Designing a minibinder against a DUF1036 domain-containing protein

An exposed strand edge beside an aromatic loop poses a double chemical problem: backbone groups need hydrogen-bond partners, while bulky rings offer surface to cover. Here that site belongs to a DUF1036 domain-containing protein from Nakamurella sp. PAMC28650. All structures and outcomes are computed rather than measured, with each effect judged by comparing predicted interfaces.

Target sequence: MPMQLCFQNNYSSPLSVAVMWWNPDGCGDYGNWGTRGWWNLNPGETVHTDVWTANRYFYFYAEAWDGGVWSGPYGAQVPYESFDSCAGIGSTADHVVGMREVDAGWWFWSYATYTVGLS

Starting binder sequence: QRAEEVLQRLVEFLESKGYEVEVEITADEGEPTDVHVAAFEPDEDEPVLEFYFLVDGDDITLLKQN

Predicted starting complex, target first:
């Protein structure tokens, strides 16, 4: 069963989130990884995204108005404007961020939703 | 991993009784993980059983059961 990706802003500033997820059905010709952004969250907000994955691992990047950043070593091209794409398209959109890996755990196939808290 | 095995056994038990089960995870770095388990009669929109756990490494605590 695929899990729905969700994000909760437990931080003190508005923030924006982009994701990269295993999407062979949508991105099979482009390396099997989807990219999508941006979800904008005020403090205290939770979004249930329209992204579902059947992969134990997914990736996100977030940045806040106050300069806070949630990042990691997994490079991804993410346009500044809202986007829905594939990592392998190799967009000339010019903006590369380091995404953070989420390991949902070996039990991930049981989850209906997985929420990442950002604080 | 013992907490995940306990939760998996609960889900399998509920499913063995004919319930449809939904699991919702909330994980925030540096905090215990919130786990919500909801069991439904087939084709019903309201759960008949709900369990709220905190998971901190291998420790699992049942906070609430409805």
């Amino acid at each position: 069963m695929p899990m729905q990706l969700c994000f909760q802003n437990n931080y003190s500033s508005p923030l924006s989130v982009a994701v990269m997820w295993w999407n062979p059905d949508g991105c099979g010709d482009y390396g099997n990884w989807g990219t999508r952004g941006w979800w904008n969250l005020n403090p205290g907000e939770t979004v249930h995204t329209d992204v579902w994955t059947a992969n134990r691992y997914f990736y996100f990047y977030a940045e806040a108005w106050d300069g806070g950043v949630w990042s990691g070593p997994y490079g991804a091209q993410v346009p500044y404007e809202s986007f829905d794409s594939c990592a392998g398209i190799g967009s000339t959109a010019d903006h590369v961020v380091g995404m953070r890996e989420v390991d949902a755990g070996w039990w991930f196939w049981s989850y209906a939703t997985y929420t990442v808290g950002l604080s | 991993q013992r907490a995940e095995e306990v939760l998996q056994r609960l889900v399998e038990f509920l499913e063995s009784k004919g319930y449809e089960v939904e699991v919702e995870i909330t994980a925030d770095e540096g905090e215990p993980t919130d786990v919500h388990v909801a069991a439904f009669e087939p084709d019903e929109d309201e759960p008949v059983l709900e369990f709220y756990f905190l998971v901190d490494g291998d420790d699992i605590t049942l906070l609430k059961q409805n």

The binder's first helix lies against target Trp106 and Trp107, its first strand pairs with the target backbone from Ala112 to Gly117, and the following loop makes polar contacts. Each variant changes the running best binder, initially this one.

What does Leu7Val/Val11Phe/Glu24Lys do?

Result: It ranks lower. Binder helix residues Leu7 and Val11 originally touch target Trp107, and strand residue Glu24 touches target Thr113. The variant has no reliable placement. Reshaping the surface around the tryptophan may hurt, as may the charge reversal.

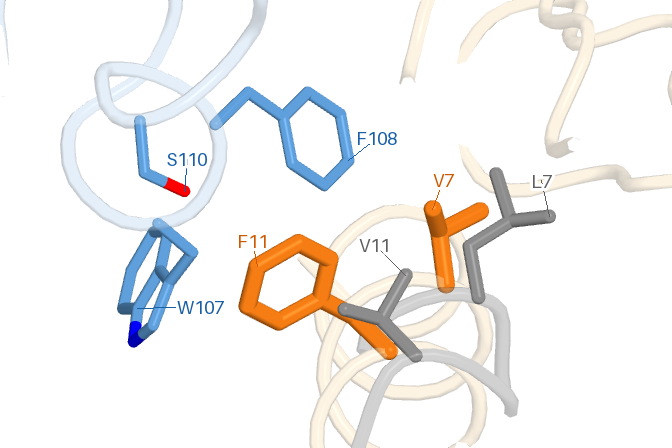
Leu7Val/Val11Phe near target Trp107, Phe108 and Ser110, with old side chains gray, new ones orange and target residues blue. The close-ups each come from a single predicted structure, whose polar contacts are dashed; only those that persist from model to model count as bonds in the text.

How does Glu22Met/Thr26Val/Asp28Gly fare?

Result: The ranking is essentially unchanged, and the starting design stays. Binder position 22 remains peripheral, and valine, similar in shape to threonine, keeps the contact with target Thr115. Gly28 gives up hydrogen bonds to target Asn10 and Ser119, suggesting that these are dispensable or compensated for.

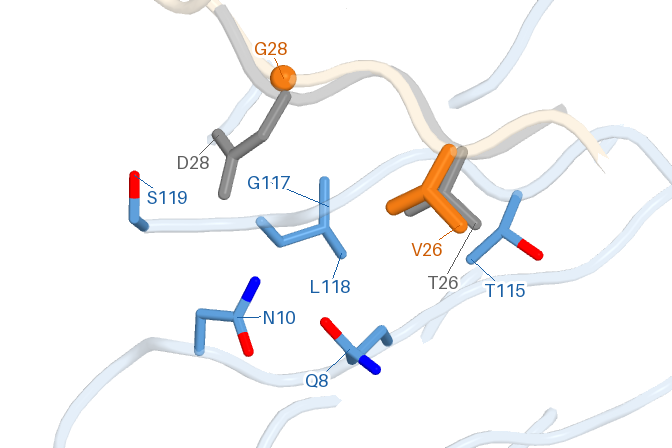
Thr26Val/Asp28Gly beside target Asn10, Thr115, Gly117 and Ser119.

What follows from Glu4Met/Leu7Lys?

Result: The modelled interface deteriorates sharply. Both helix positions originally rest against target Trp107, with Glu4 also meeting target Trp106, but the variant cannot be placed confidently. Putting a charge on this hydrophobic helix face is a plausible cause.

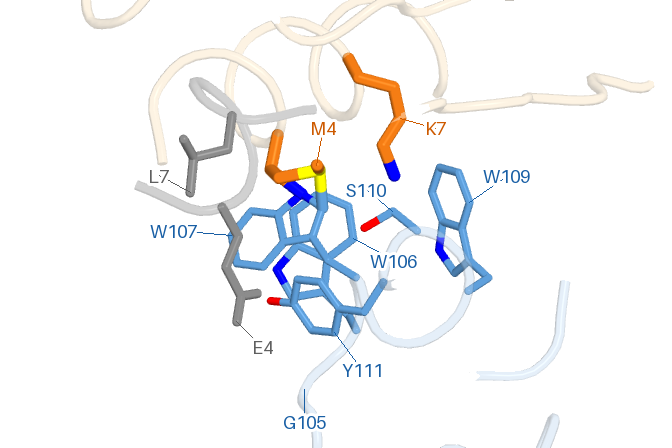
Glu4Met/Leu7Lys beside target Trp106, Trp107 and Tyr111.

What happens with Asp28Glu/Glu29Gln?

Result: This variant is far less likely to bind, by the model, and its position is uncertain. In the running best's loop, Asp28 hydrogen-bonds to target Asn10 and Ser119, and Glu29 forms a salt bridge with target Arg100. Neutral glutamine cannot keep that charge pairing, which may explain the drop.

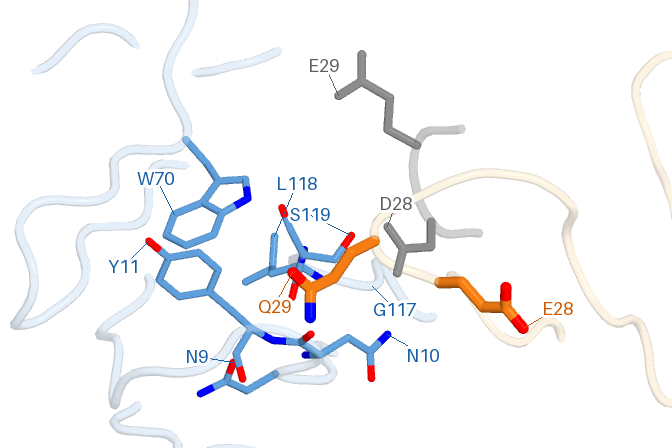
Asp28Glu/Glu29Gln overlaid on the earlier pose, near target Asn10 and Ser119.

How does Gln1Val/Ala27Gln compare?

Result: It ranks lower. Binder position 1 makes no lasting contact either way. Like alanine, Gln27 touches target Tyr114 and pairs with the backbone of target Thr115 and Gly117, while binder Val23 gains contact with target Ala112. These contacts do not explain the decline.

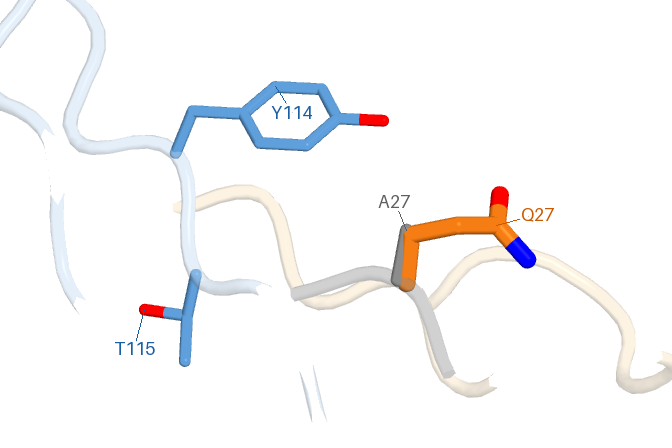
Ala27Gln beside target Tyr114 and Thr115.

What is the effect of Val23Lys/Glu24Met?

Result: The ranking falls steeply, and no dependable arrangement emerges. Binder Val23 normally nestles against target Trp107 and Tyr111, with Glu24 against target Thr113. A long, charged lysine probably suits that aromatic patch poorly, though its effect is not isolated.

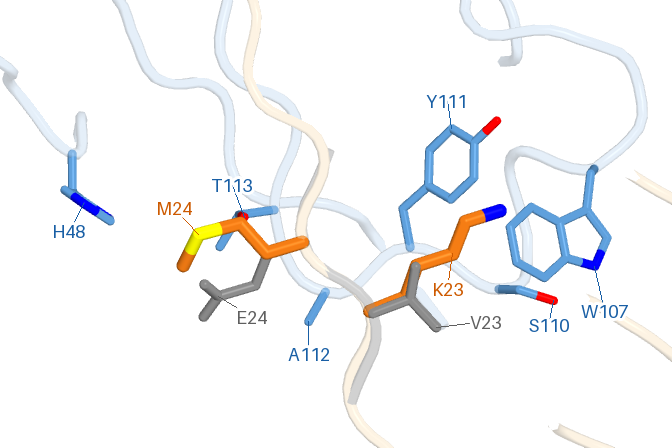
Val23Lys/Glu24Met overlaid on the earlier pose, near target Trp107, Tyr111 and Thr113.

Where does Gln1Glu/Glu4Asp rank?

Result: Lower, with an unresolved binding position. Binder Gln1 has no steady partner, whereas Glu4 lies against target Trp106 and Trp107. Aspartate keeps the charge but is one carbon shorter, so it may reach the rings less well.

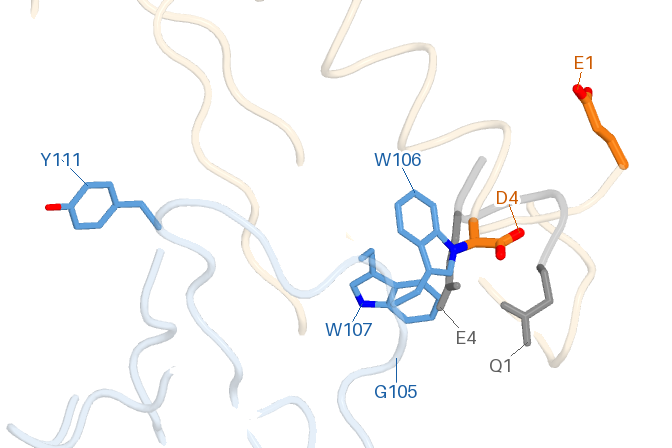
Gln1Glu/Glu4Asp near target Trp106 and Trp107.

What does Glu5Trp/Ala27Tyr do?

Result: The modelled interface deteriorates greatly, leaving no trustworthy placement. Binder Glu5 sits outside the interface, but Ala27 lies against target Tyr114. A bulky ring there could crowd the target and disturb strand pairing.

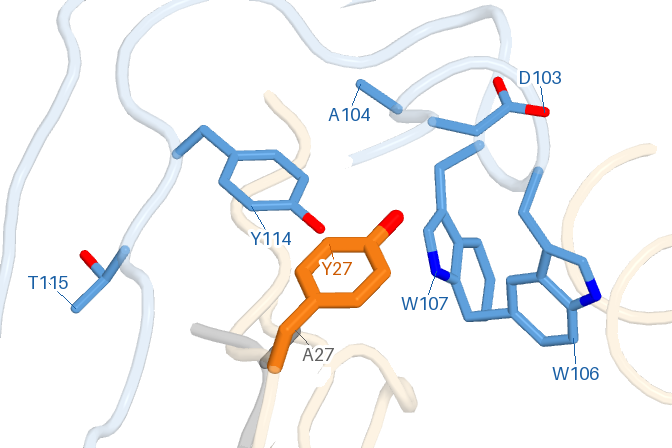
Ala27Tyr near target Trp106, Tyr114 and Thr115.

How does Glu22Asp/Glu24Ile/Ile25Val fare?

Result: It ranks far lower, and the model cannot settle on a complex. In the original strand, Glu22 grazes target Ala112, Glu24 meets target Thr113, and Ile25 contacts target Tyr111 and Tyr114. Valine may fill the space by those tyrosines less well, but the other changes could also be responsible.

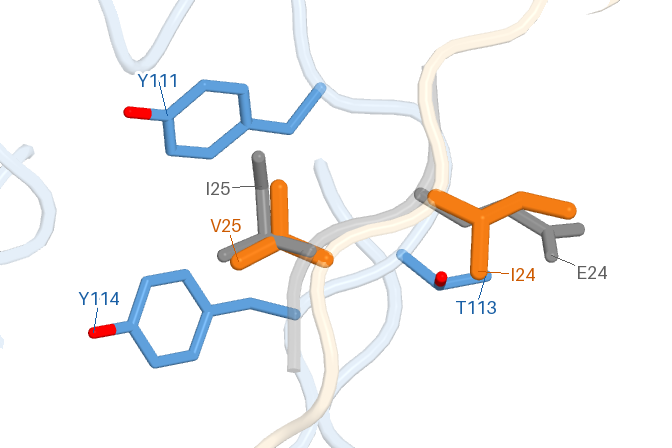
Glu24Ile/Ile25Val overlaid on the earlier pose, beside target Tyr111, Thr113 and Tyr114.

What comes of Glu4Ile/Val23Ser?

Result: Binding becomes much less likely, by the model, and the new contacts are uncertain. Binder Glu4 and Val23 both originally touch target Trp107, from helix and strand respectively. Serine offers less nonpolar surface, and branched isoleucine cannot mimic glutamate, so either could contribute.

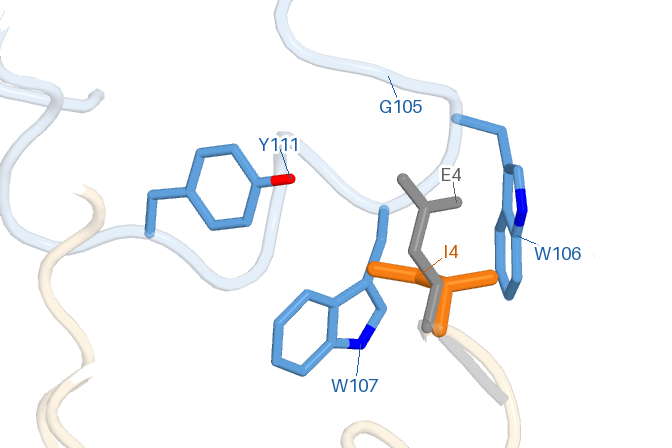
Glu4Ile overlaid on the earlier pose, near target Trp106 and Trp107.

What happens with Leu7Ala/Glu24Pro?

Result: The design drops far down the ranking and lacks a convincing placement. Alanine removes most of the binder side chain that covers target Trp107. Proline restricts the backbone and may distort the binder strand beside target Thr113.

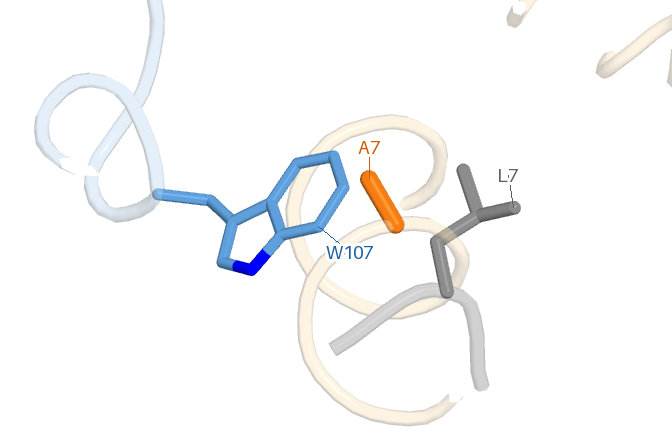
Leu7Ala overlaid on the earlier pose, beside target Trp107.

How does Glu5Met/Asp28Glu compare?

Result: The modelled interface improves, making this the running best. Met5 has no steady target contact. The longer Glu28 keeps the hydrogen bonds to target Asn10 and Ser119 and adds one to the latter's backbone, while binder Val23 gains contact with target Ala112. The extra reach may help, though neither change is tested alone. Since Glu28 is acceptable here, Glu29Gln becomes the likelier cause of the earlier loop variant's decline.

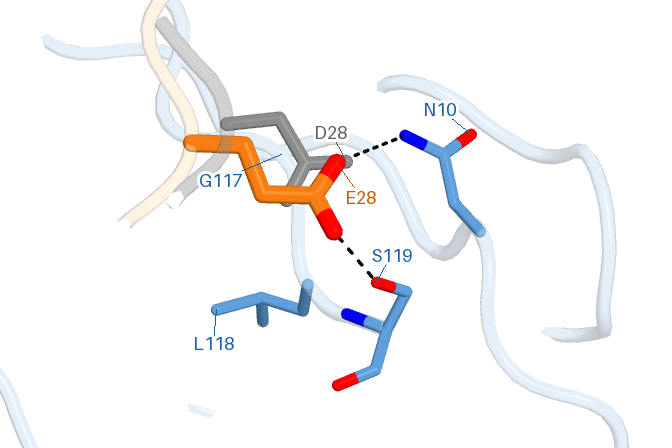
Asp28Glu beside target Asn10, Gly117 and Ser119.

What is the effect of Gln8Ala/Thr61Glu?

Result: It ranks lower. In the running best, helix residue Gln8 only brushes target Phe108 and Trp109; Ala8 settles against the latter. Position 61, on the binder's fourth strand, stays off the interface. The contacts offer no clear explanation.

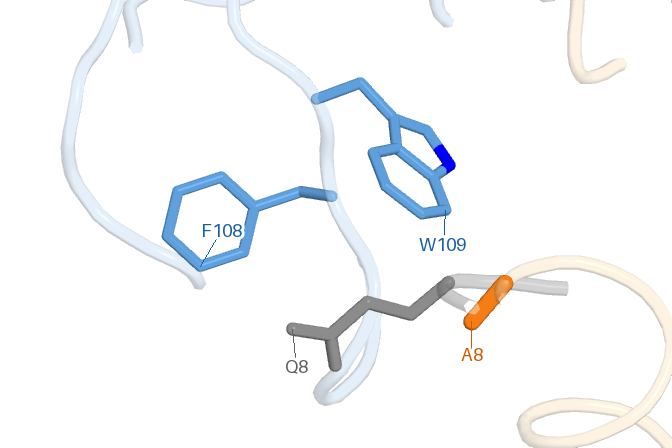
Gln8Ala beside target Phe108 and Trp109.

Where does Gln8Ala/Arg9Ala/Thr33Asn rank?

Result: Higher, and all three changes carry forward. The binder shifts, bringing Ala8 and Val11 against target Trp107. Binder Val23 trades contact with target Ala112 for Tyr111, and its backbone hydrogen bond moves from target Thr113 to Ala112. Binder positions 9 and 33 have no steady partners. Better coverage of the rings may help, but Gln8Ala also appears in a lower-ranked variant, so the accompanying changes matter.

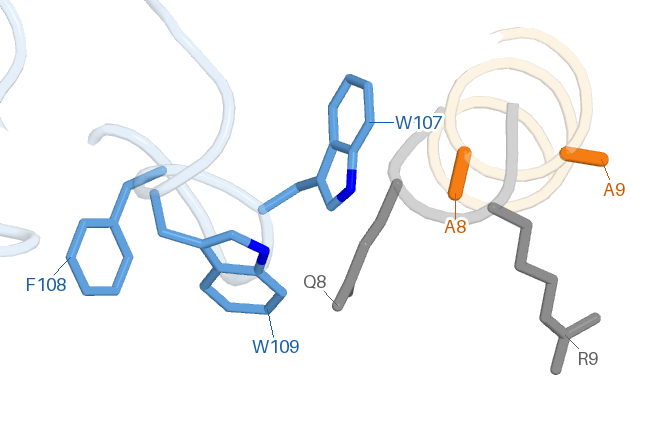
Gln8Ala/Arg9Ala near target Trp107, Phe108 and Trp109.

What follows from Glu4Tyr/Leu7Ala/Ile25Glu?

Result: The modelled interface deteriorates severely, with no reliable arrangement left. Beforehand, binder Glu4 skims the target's tryptophan loop, Leu7 covers target Trp107, and Ile25 meets target Tyr111 and Tyr114. Shrinking one hydrophobic side chain and charging another probably undermines both contacts, while Tyr4's role is unclear.

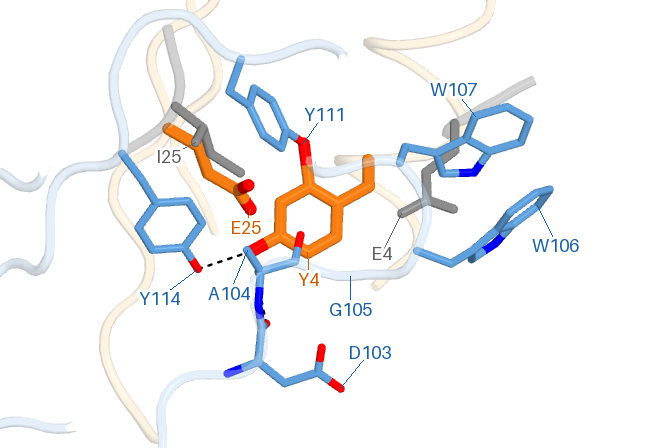
Glu4Tyr/Ile25Glu near target Trp106, Trp107, Tyr111 and Tyr114.

What does Glu24Asp/Asp43Gly do?

Result: The variant is more likely to bind, by the model, and becomes the running best. Where Glu24 simply rests against target Thr113, Asp24 also hydrogen-bonds to its side chain and backbone. The shorter acid seems better positioned, although binder loop position 43, which has no steady target contact, could contribute indirectly.

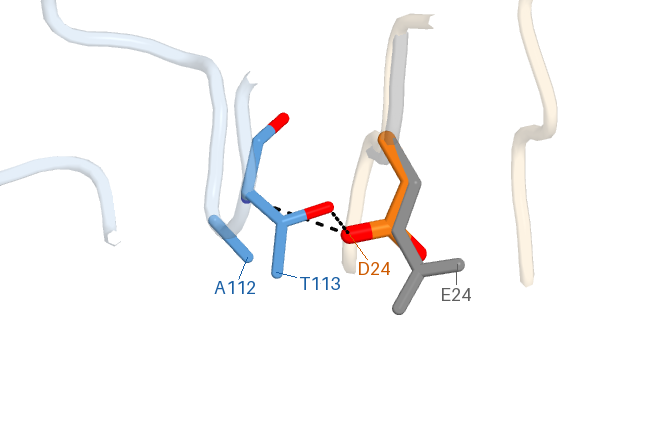
Glu24Asp beside target Ala112 and Thr113.

The overall best design carries Glu5Met/Gln8Ala/Arg9Ala/Glu24Asp/Asp28Glu/Thr33Asn/Asp43Gly. It ranks far above the start and has a confidently predicted interface.

Final binder sequence: QRAEMVLAALVEFLESKGYEVEVDITAEEGEPNDVHVAAFEPGEDEPVLEFYFLVDGDDITLLKQN

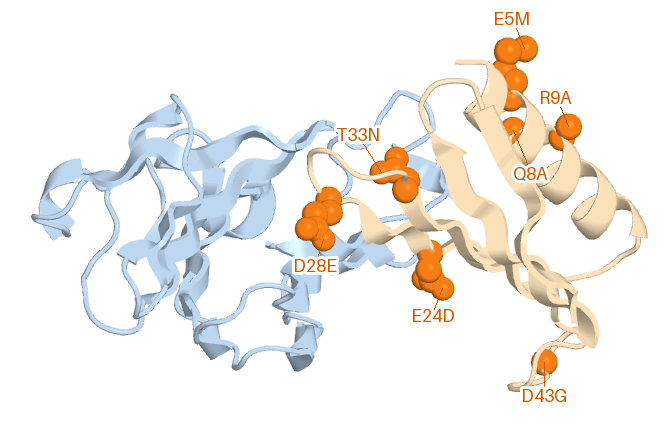
The final complex, with the target pale blue, the binder pale orange and side chains that differ from the start as orange spheres.

The predictions favor a binder that covers the target's aromatic rings while pairing with its strand. On the helix, that means nonpolar Leu7, Ala8 and Val11 around target Trp107, with Glu4 long enough to hydrogen-bond to target Trp106. On the strand, it means hydrophobic Val23 and Ile25 against the target's rings, a small Ala27 by target Tyr114, and a short hydrogen-bond acceptor, Asp24, by target Thr113. In the loop, acidic Glu29 pairs with target Arg100, while the more tolerant position 28 reaches target Asn10 and Ser119 as glutamate.

Because the changes come in groups, the cautions are inferences. The predictions disfavor charged or smaller residues at binder positions 7, 23 and 25, bulk at 27, proline in the pairing strand, and loss of the negative charge at 29.